# Editing a nanobody against lysozyme

## Starting design

The starting design was a 120-residue nanobody (VHH), modelled with all three CDR loops against lysozyme.

Target sequence: MPPGELRMGDLGLDLIRHFEGFESEAYQDSVGVWTIGYGHTSNVRSGMVVTDGEAAQLLRGDVRDSAVAVQRRVEVPMLQQEFDALVSWTFNLGQGNLKASTLLKELNAGEHGKVPNEMRRWTRAGGEILDGLVRRRNSEANLWATGELKFDA

Starting nanobody: QVQLQESGGGLVQAGGSLRLSCAASGRTVILRNAAWFRQTPGKEREFVAAIIGPDGDTLYADSVKGRLTISRGNAKNTVSLQMNVLKPDDTAVYYCAAFRGYNFFELLYWGQGTQVTVSS

Backbone model:
Amino acid sequence: MPPGELRMGDLGLDLIRHFEGFESEAYQDSVGVWTIGYGHTSNVRSGMVVTDGEAAQLLRGDVRDSAVAVQRRVEVPMLQQEFDALVSWTFNLGQGNLKASTLLKELNAGEHGKVPNEMRRWTRAGGEILDGLVRRRNSEANLWATGELKFDA
Amino acid sequence: QVQLQESGGGLVQAGGSLRLSCAASGRTVILRNAAWFRQTPGKEREFVAAIIGPDGDTLYADSVKGRLTISRGNAKNTVSLQMNVLKPDDTAVYYCAAFRGYNFFELLYWGQGTQVTVSS
Repeated sequence: MPPGELRMGDLGLDLIRHFEGFESEAYQDSVGVWTIGYGHTSNVRSGMVVTDGEAAQLLRGDVRDSAVAVQRRVEVPMLQQEFDALVSWTFNLGQGNLKASTLLKELNAGEHGKVPNEMRRWTRAGGEILDGLVRRRNSEANLWATGELKFDA
Repeated sequence: QVQLQESGGGLVQAGGSLRLSCAASGRTVILRNAAWFRQTPGKEREFVAAIIGPDGDTLYADSVKGRLTISRGNAKNTVSLQMNVLKPDDTAVYYCAAFRGYNFFELLYWGQGTQVTVSS
């Protein structure tokens, strides 16, 4: 399917929800930014409360820019599961990293089978491999390859 | 801006144990991303340990692996550093830091520091 016809599906959103964690009440993150739901920060103020369903809707809006970036940058057909996995990856790592990645270069060369391993390369924080990023990349790579969500412990 | 306050420093004999705590100002803070650094006079601050992300993944400097343990406190706005088998070389001012995202060496917000002194 052409990337411009794809939209973020529920499996992709469920993957993000798993790794972002849920907070029903507004809180300040480690640097003081007001946050709620699955990492939503726009127009959040003290005392706000959301249901899980409301937070899921906020997340759907929050991933839109990443979905658009994938639609614009990928020049080859994709499966829905591949789109979902790459939007999740891009949401976590940023559009600049998508643009600069060997992942995107290989994908646009038609090398869909190389993408899972390229996803797994992005596991560092502060120059060190972080186990949480390893787990997240593995789930994204598995969704790409199999169409199923799996979460390592 | 989040303000951080360390506590639990002091004097301890070599081989002993100490627990440091760091609290962010305000009960509305969830301190998910935090690190401990230490500094001896005349040297730059040295990374000790970090705890990152919703899963609480940890990272340690090689010099402290197996002896020091970073964890989240009972209150969501706190983190702690359990220090075991202390050596005189562990003597330093220990600083708590908070950060956003996975680039924890960028945009660090520092506490005031607490002195740890390990006597032989």

The structures and binding effects described here, however plausible, were computed rather than measured. Numbering runs sequentially along each chain, without an antibody scheme.

CDR1 lay along target residues Tyr27 to Ser30, pairing backbones with Gln28, while binder Arg32 formed a salt bridge with target Glu23. CDR2 covered target Leu130 and offered Asp55 and Asp57 to target Arg135. In CDR3, Tyr102 rested against target Ala125, Leu130 and Leu133.

Each variant was built on the best design so far, called the reference, and only edits that improved on it were carried forward.

## p.Asn33Gly + p.Ala98Val

The predicted effect of p.Asn33Gly + p.Ala98Val on binding was strongly unfavorable. Both binder residues had met target Ser30, Asn33 (CDR1) through a backbone hydrogen bond and Ala98 (CDR3) through packing. The variant could not be placed reliably. Glycine may have loosened the loop, or valine crowded the serine, but the two effects could not be separated.

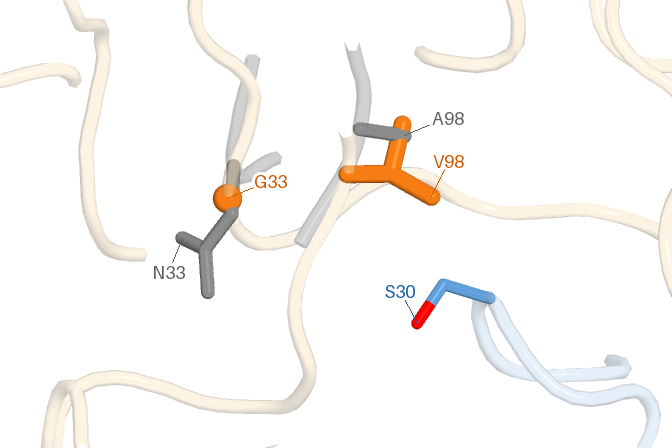
p.Asn33Gly and p.Ala98Val beside target Ser30, with old side chains gray, new ones orange and target residues blue. Dashes in these pictures mark polar contacts in a single prediction; the discussion ignores those that don't recur across predictions.

## p.Arg100Trp

The p.Arg100Trp variant, set against the reference, was a much weaker predicted binder. In CDR3, Arg100 had formed a salt bridge with target Asp29 and leaned on target Val31. With tryptophan, no dependable pose emerged, perhaps because a bulky, neutral ring suited this acidic spot poorly.

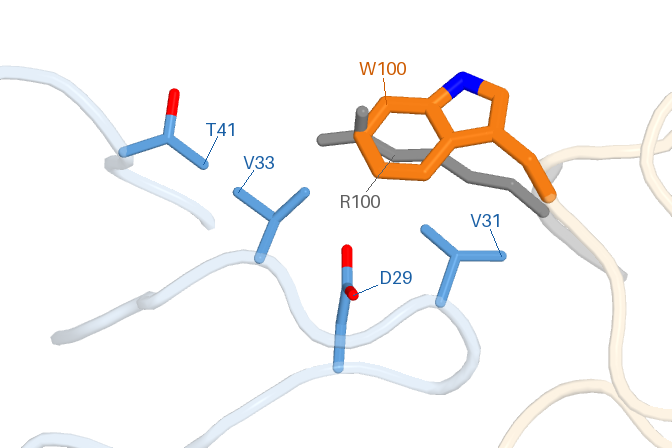
p.Arg100Trp with target Asp29, Val31, Val33 and Thr41.

## p.Val29Asn

Incorporating p.Val29Asn sharply reduced predicted affinity. Binder Val29 had only grazed target Gln28 and Asp29, yet the variant's placement became uncertain. Such light contacts did not explain the loss; valine may instead have helped shape CDR1.

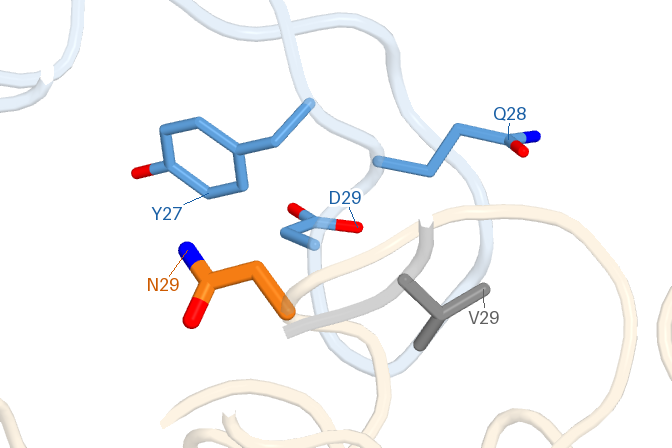
p.Val29Asn laid onto the reference pose, near target Tyr27, Gln28 and Asp29.

## p.Ile30Arg + p.Phe105Asp

When it came to p.Ile30Arg + p.Phe105Asp, modelled binding got better, and this variant became the reference. In CDR1, Ile30 had rested against target Glu23 and Tyr27. Arginine kept the Tyr27 contact and the backbone pairing with target Gln28, adding a salt bridge to Glu23 and a backbone hydrogen bond to target Ser30.

In CDR3, Phe105 had touched target Gly126, whereas aspartate found no lasting partner. Binder Pro54 also lost contact with target Glu20. The new charge pair was a plausible source of the gain, although neither edit was tested alone.

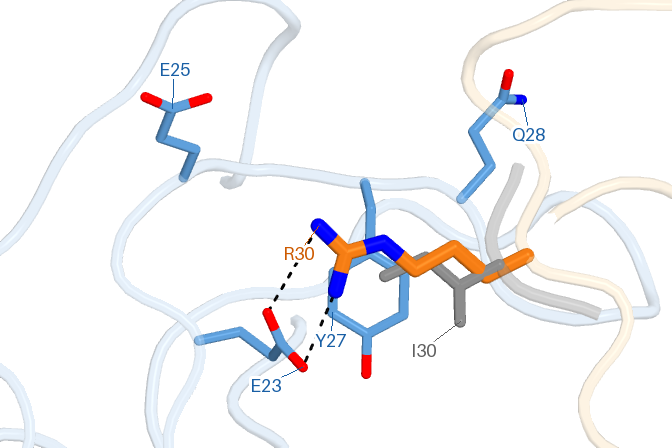
p.Ile30Arg with target Glu23, Glu25, Tyr27 and Gln28.

## p.Asp55Phe

Against lysozyme, p.Asp55Phe was predicted to outperform the reference, and it was kept. This CDR2 position traded a salt bridge with target Arg135 for packing against target Phe19. Binder Tyr102 gained a hydrogen bond to target Asn92, while binder Phe104 left target Ala125. Aromatic packing may have been worth more than the charge pair, especially as binder Asp57 already engaged Arg135.

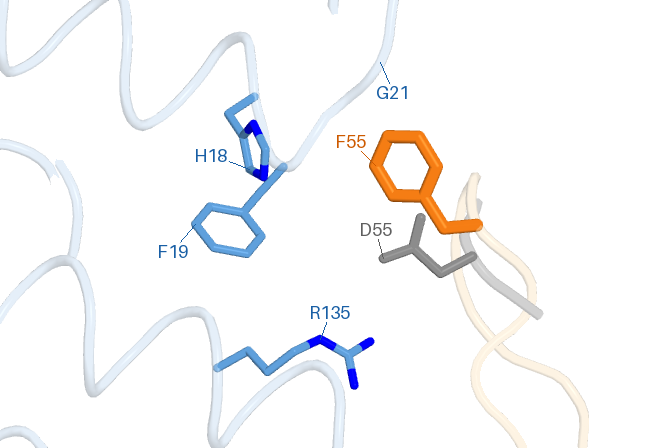
p.Asp55Phe with target His18, Phe19, Gly21 and Arg135.

## p.Leu107Pro

The computed effect of p.Leu107Pro on binding was favorable, so it joined the reference. Neither leucine nor proline held a persistent contact with lysozyme, leaving the gain without a direct explanation. Proline restricts the backbone and might have steadied CDR3 in a useful shape.

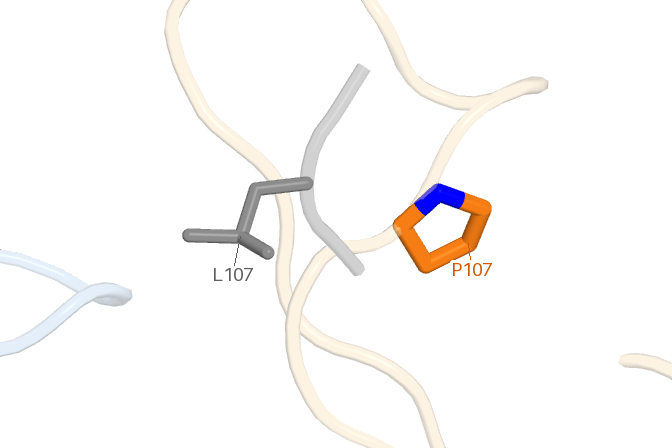
p.Leu107Pro, with the old binder laid onto the new pose and no target residue close enough to draw.

## p.Tyr102Arg

Set against the reference, p.Tyr102Arg was a far weaker binder in the model. The CDR3 tyrosine had hydrogen-bonded to target Asn92 and nestled against Ala125, Leu130 and Leu133. Arginine retained only the Leu133 contact, and several CDR1 contacts shifted. This largely nonpolar patch probably preferred a ring to a charge.

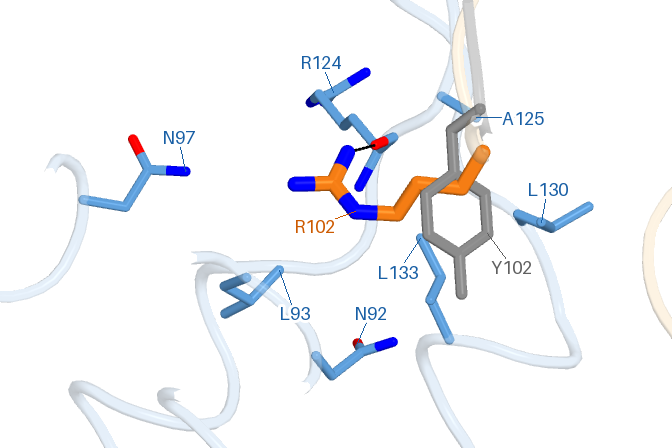
p.Tyr102Arg among target residues including Asn92, Ala125, Leu130 and Leu133.

## p.Arg30Ser

Introducing p.Arg30Ser greatly lowered expected affinity. Binder Arg30 had reached both target Glu23 and Tyr27, and the serine variant settled into no convincing pose. Serine was presumably too short to supply either arginine's salt bridge or the packing that isoleucine had also provided.

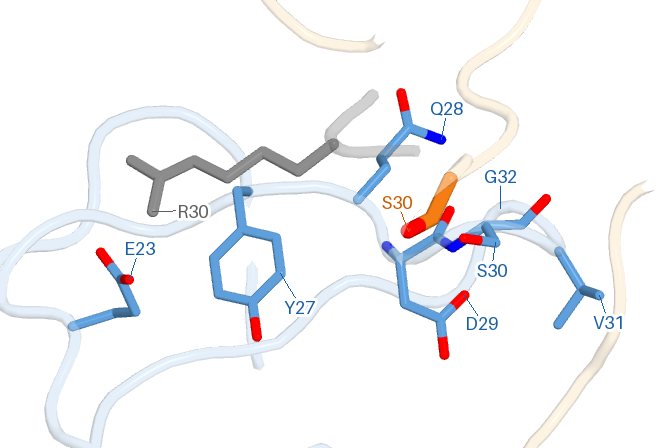
p.Arg30Ser laid onto the reference pose, near target Glu23, Tyr27, Gln28 and Ser30.

## p.Phe55Leu + p.Phe99Lys

With p.Phe55Leu + p.Phe99Lys, predicted binding got much worse. Binder Leu55 met target His18 instead of Phe19. In CDR3, Phe99 had brushed target Ser30 and Val31, while lysine brushed only Ser30. CDR1 also lost contacts with target Gln28 and Ser30. Removing either aromatic ring could have been responsible.

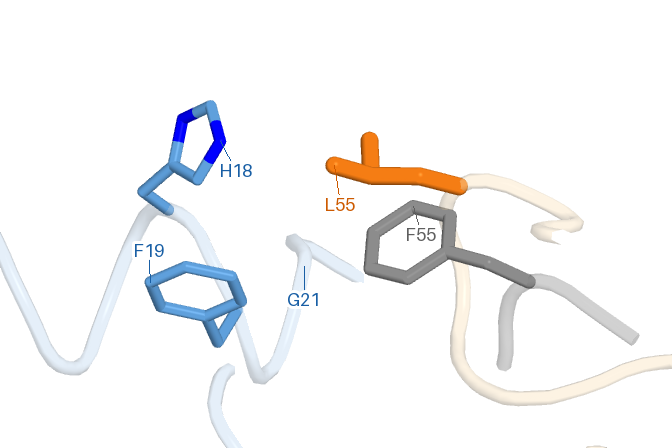
p.Phe55Leu with target His18, Phe19 and Gly21.

## p.Asp57Arg

Against the target, p.Asp57Arg performed far worse than the reference in the predictions. In CDR2, Asp57 had lain against target Leu130 and paired with target Arg135. The variant had no trustworthy pose, plausibly because the edit turned that attraction into repulsion between two arginines.

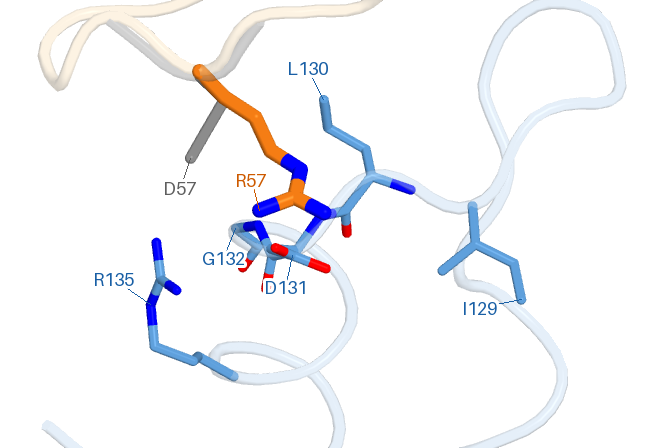
p.Asp57Arg laid onto the reference pose, near target Leu130, Gly132 and Arg135.

## p.Leu59Lys

The modelled effect of p.Leu59Lys on binding was highly unfavorable. In CDR2, Leu59 had touched target Glu128 and Leu130. Lysine kept only Glu128, without forming a salt bridge, and binder Asp57 also slipped off Leu130. Uncovering that hydrophobic target residue was a likely cost.

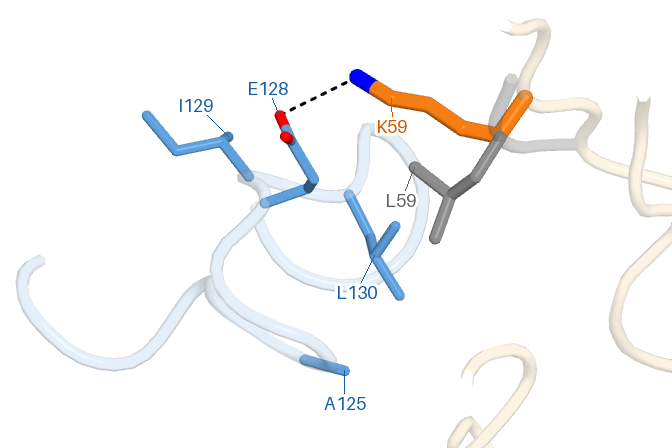
p.Leu59Lys with target Ala125, Glu128, Ile129 and Leu130.

## p.Val29Pro

Compared with the reference, p.Val29Pro was predicted to bind much more weakly. Binder Val29 by now sat against target Gln28, which proline only skimmed. Neighboring binder Thr28 lost a hydrogen bond to Gln28 and its packing against target Trp34, while binder Arg27 picked up similar contacts. Proline appeared to have shifted how CDR1 lay.

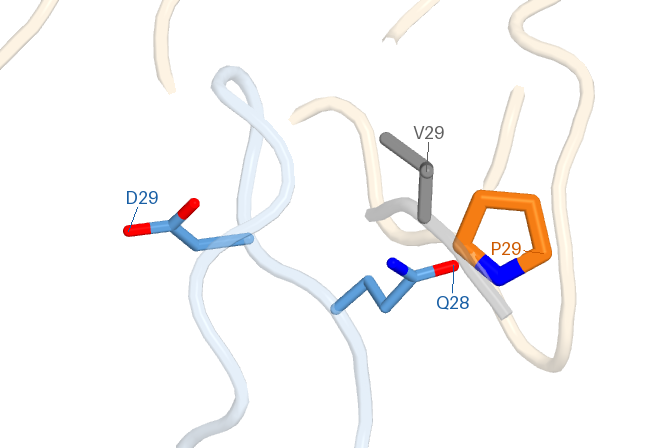
p.Val29Pro with target Gln28 and Asp29.

## p.Arg32Thr

Incorporating p.Arg32Thr left predicted affinity about the same, and the edit was not kept. Threonine preserved the CDR1 backbone hydrogen bond to target Ser30 but gave up the salt bridge to target Glu23 and the hydrogen bond to target Tyr27. Binder Arg30 may have compensated, since it also paired with Glu23 and gained a backbone-to-backbone bond with Ser30.

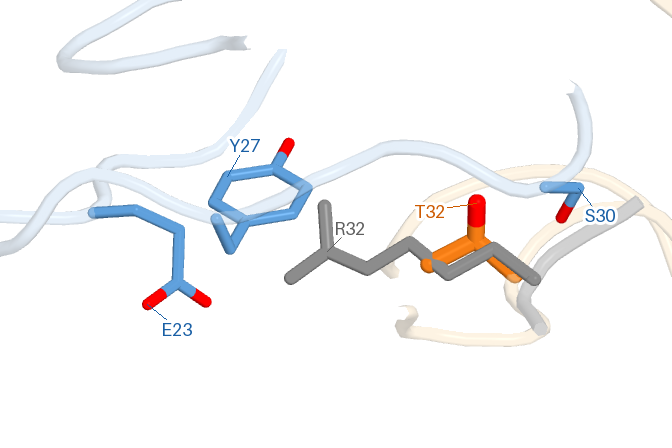
p.Arg32Thr with target Glu23, Tyr27 and Ser30.

## p.Asn33Thr

As for p.Asn33Thr, computed binding got far worse. The position's backbone hydrogen bond to target Ser30 survived, but binder Arg30 lost its own bond to Ser30, and binder Arg32 moved from target Glu23 to the backbone of Glu20. Because Arg32's salt bridge had seemed dispensable, a broader distortion of CDR1 was the likelier cause.

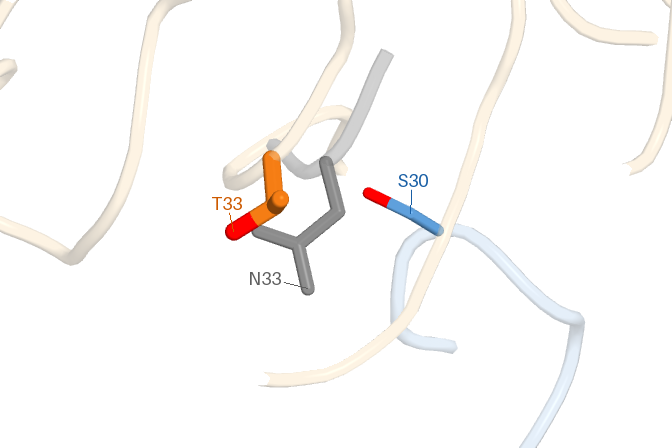
p.Asn33Thr beside target Ser30.

## p.Arg32Lys + p.Tyr102Asp

Against lysozyme, p.Arg32Lys + p.Tyr102Asp was predicted to perform worse than the reference. Binder Lys32 maintained the salt bridge to target Glu23 and touched target Tyr27 without a hydrogen bond. Binder Asp102 retained target Ala125 but lost Asn92, Leu130 and Leu133. Earlier single edits at these positions pointed to the missing tyrosine, though this pair could not establish that.

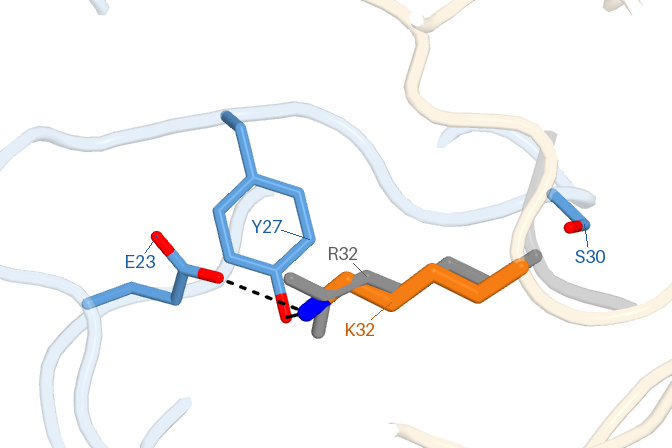
p.Arg32Lys with target Glu23, Tyr27 and Ser30.

## p.Val29His + p.Leu59Trp

The expected effect of p.Val29His + p.Leu59Trp on binding was strongly unfavorable. Binder His29 still met target Gln28, while binder Trp59 kept target Leu130 but lost Glu128. Elsewhere, binder Arg30 and Tyr102 lost hydrogen bonds to target Ser30 and Asn92, respectively, and binder Asp57 left Leu130. Either larger side chain might have displaced its neighbors.

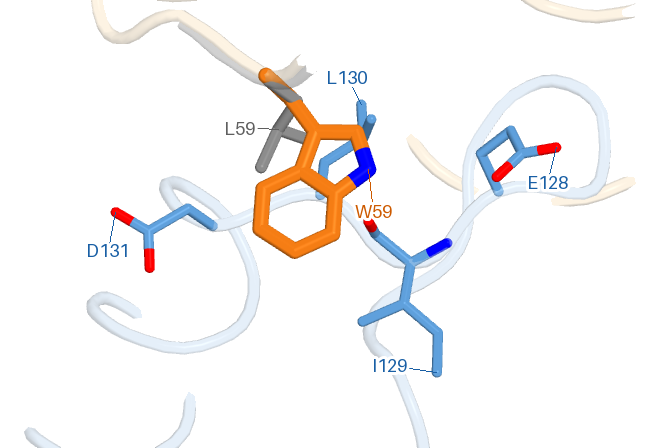
p.Leu59Trp, with the old binder laid onto the new pose, near target Glu128 to Asp131.

## Final design

The best design carried p.Ile30Arg + p.Asp55Phe + p.Phe105Asp + p.Leu107Pro. It was predicted to bind far better than the starting nanobody, with a confidently modelled interface.

Final sequence: QVQLQESGGGLVQAGGSLRLSCAASGRTVRLRNAAWFRQTPGKEREFVAAIIGPFGDTLYADSVKGRLTISRGNAKNTVSLQMNVLKPDDTAVYYCAAFRGYNFDEPLYWGQGTQVTVSS

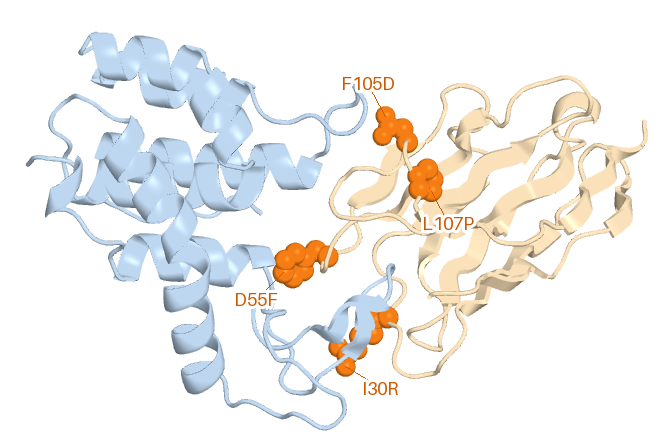
The final complex, with lysozyme pale blue, the nanobody pale orange and side chains differing from the start as orange spheres.

## What this target wants from a binder

The predictions favored a CDR1 whose backbone bonded to target Gln28 and Ser30, with binder Arg30 reaching target Glu23 and Tyr27. Binder Val29 and Asn33 seemed to support that arrangement, whereas position 32 tolerated threonine.

In CDR2, they favored aromatic Phe55 against target Phe19, acidic Asp57 facing target Arg135, and medium-sized, nonpolar Leu59 over target Leu130. In CDR3, they favored Tyr102, for hydrophobic packing and a hydrogen bond to target Asn92, and Pro107 away from the contact surface.

They disfavored positive charge at binder positions 57 and 59, arginine and probably aspartate at 102, serine at 30, asparagine or proline at 29, and threonine at 33. Tryptophan at 100 also fared poorly, although Arg100 was not among the final design's steady contacts.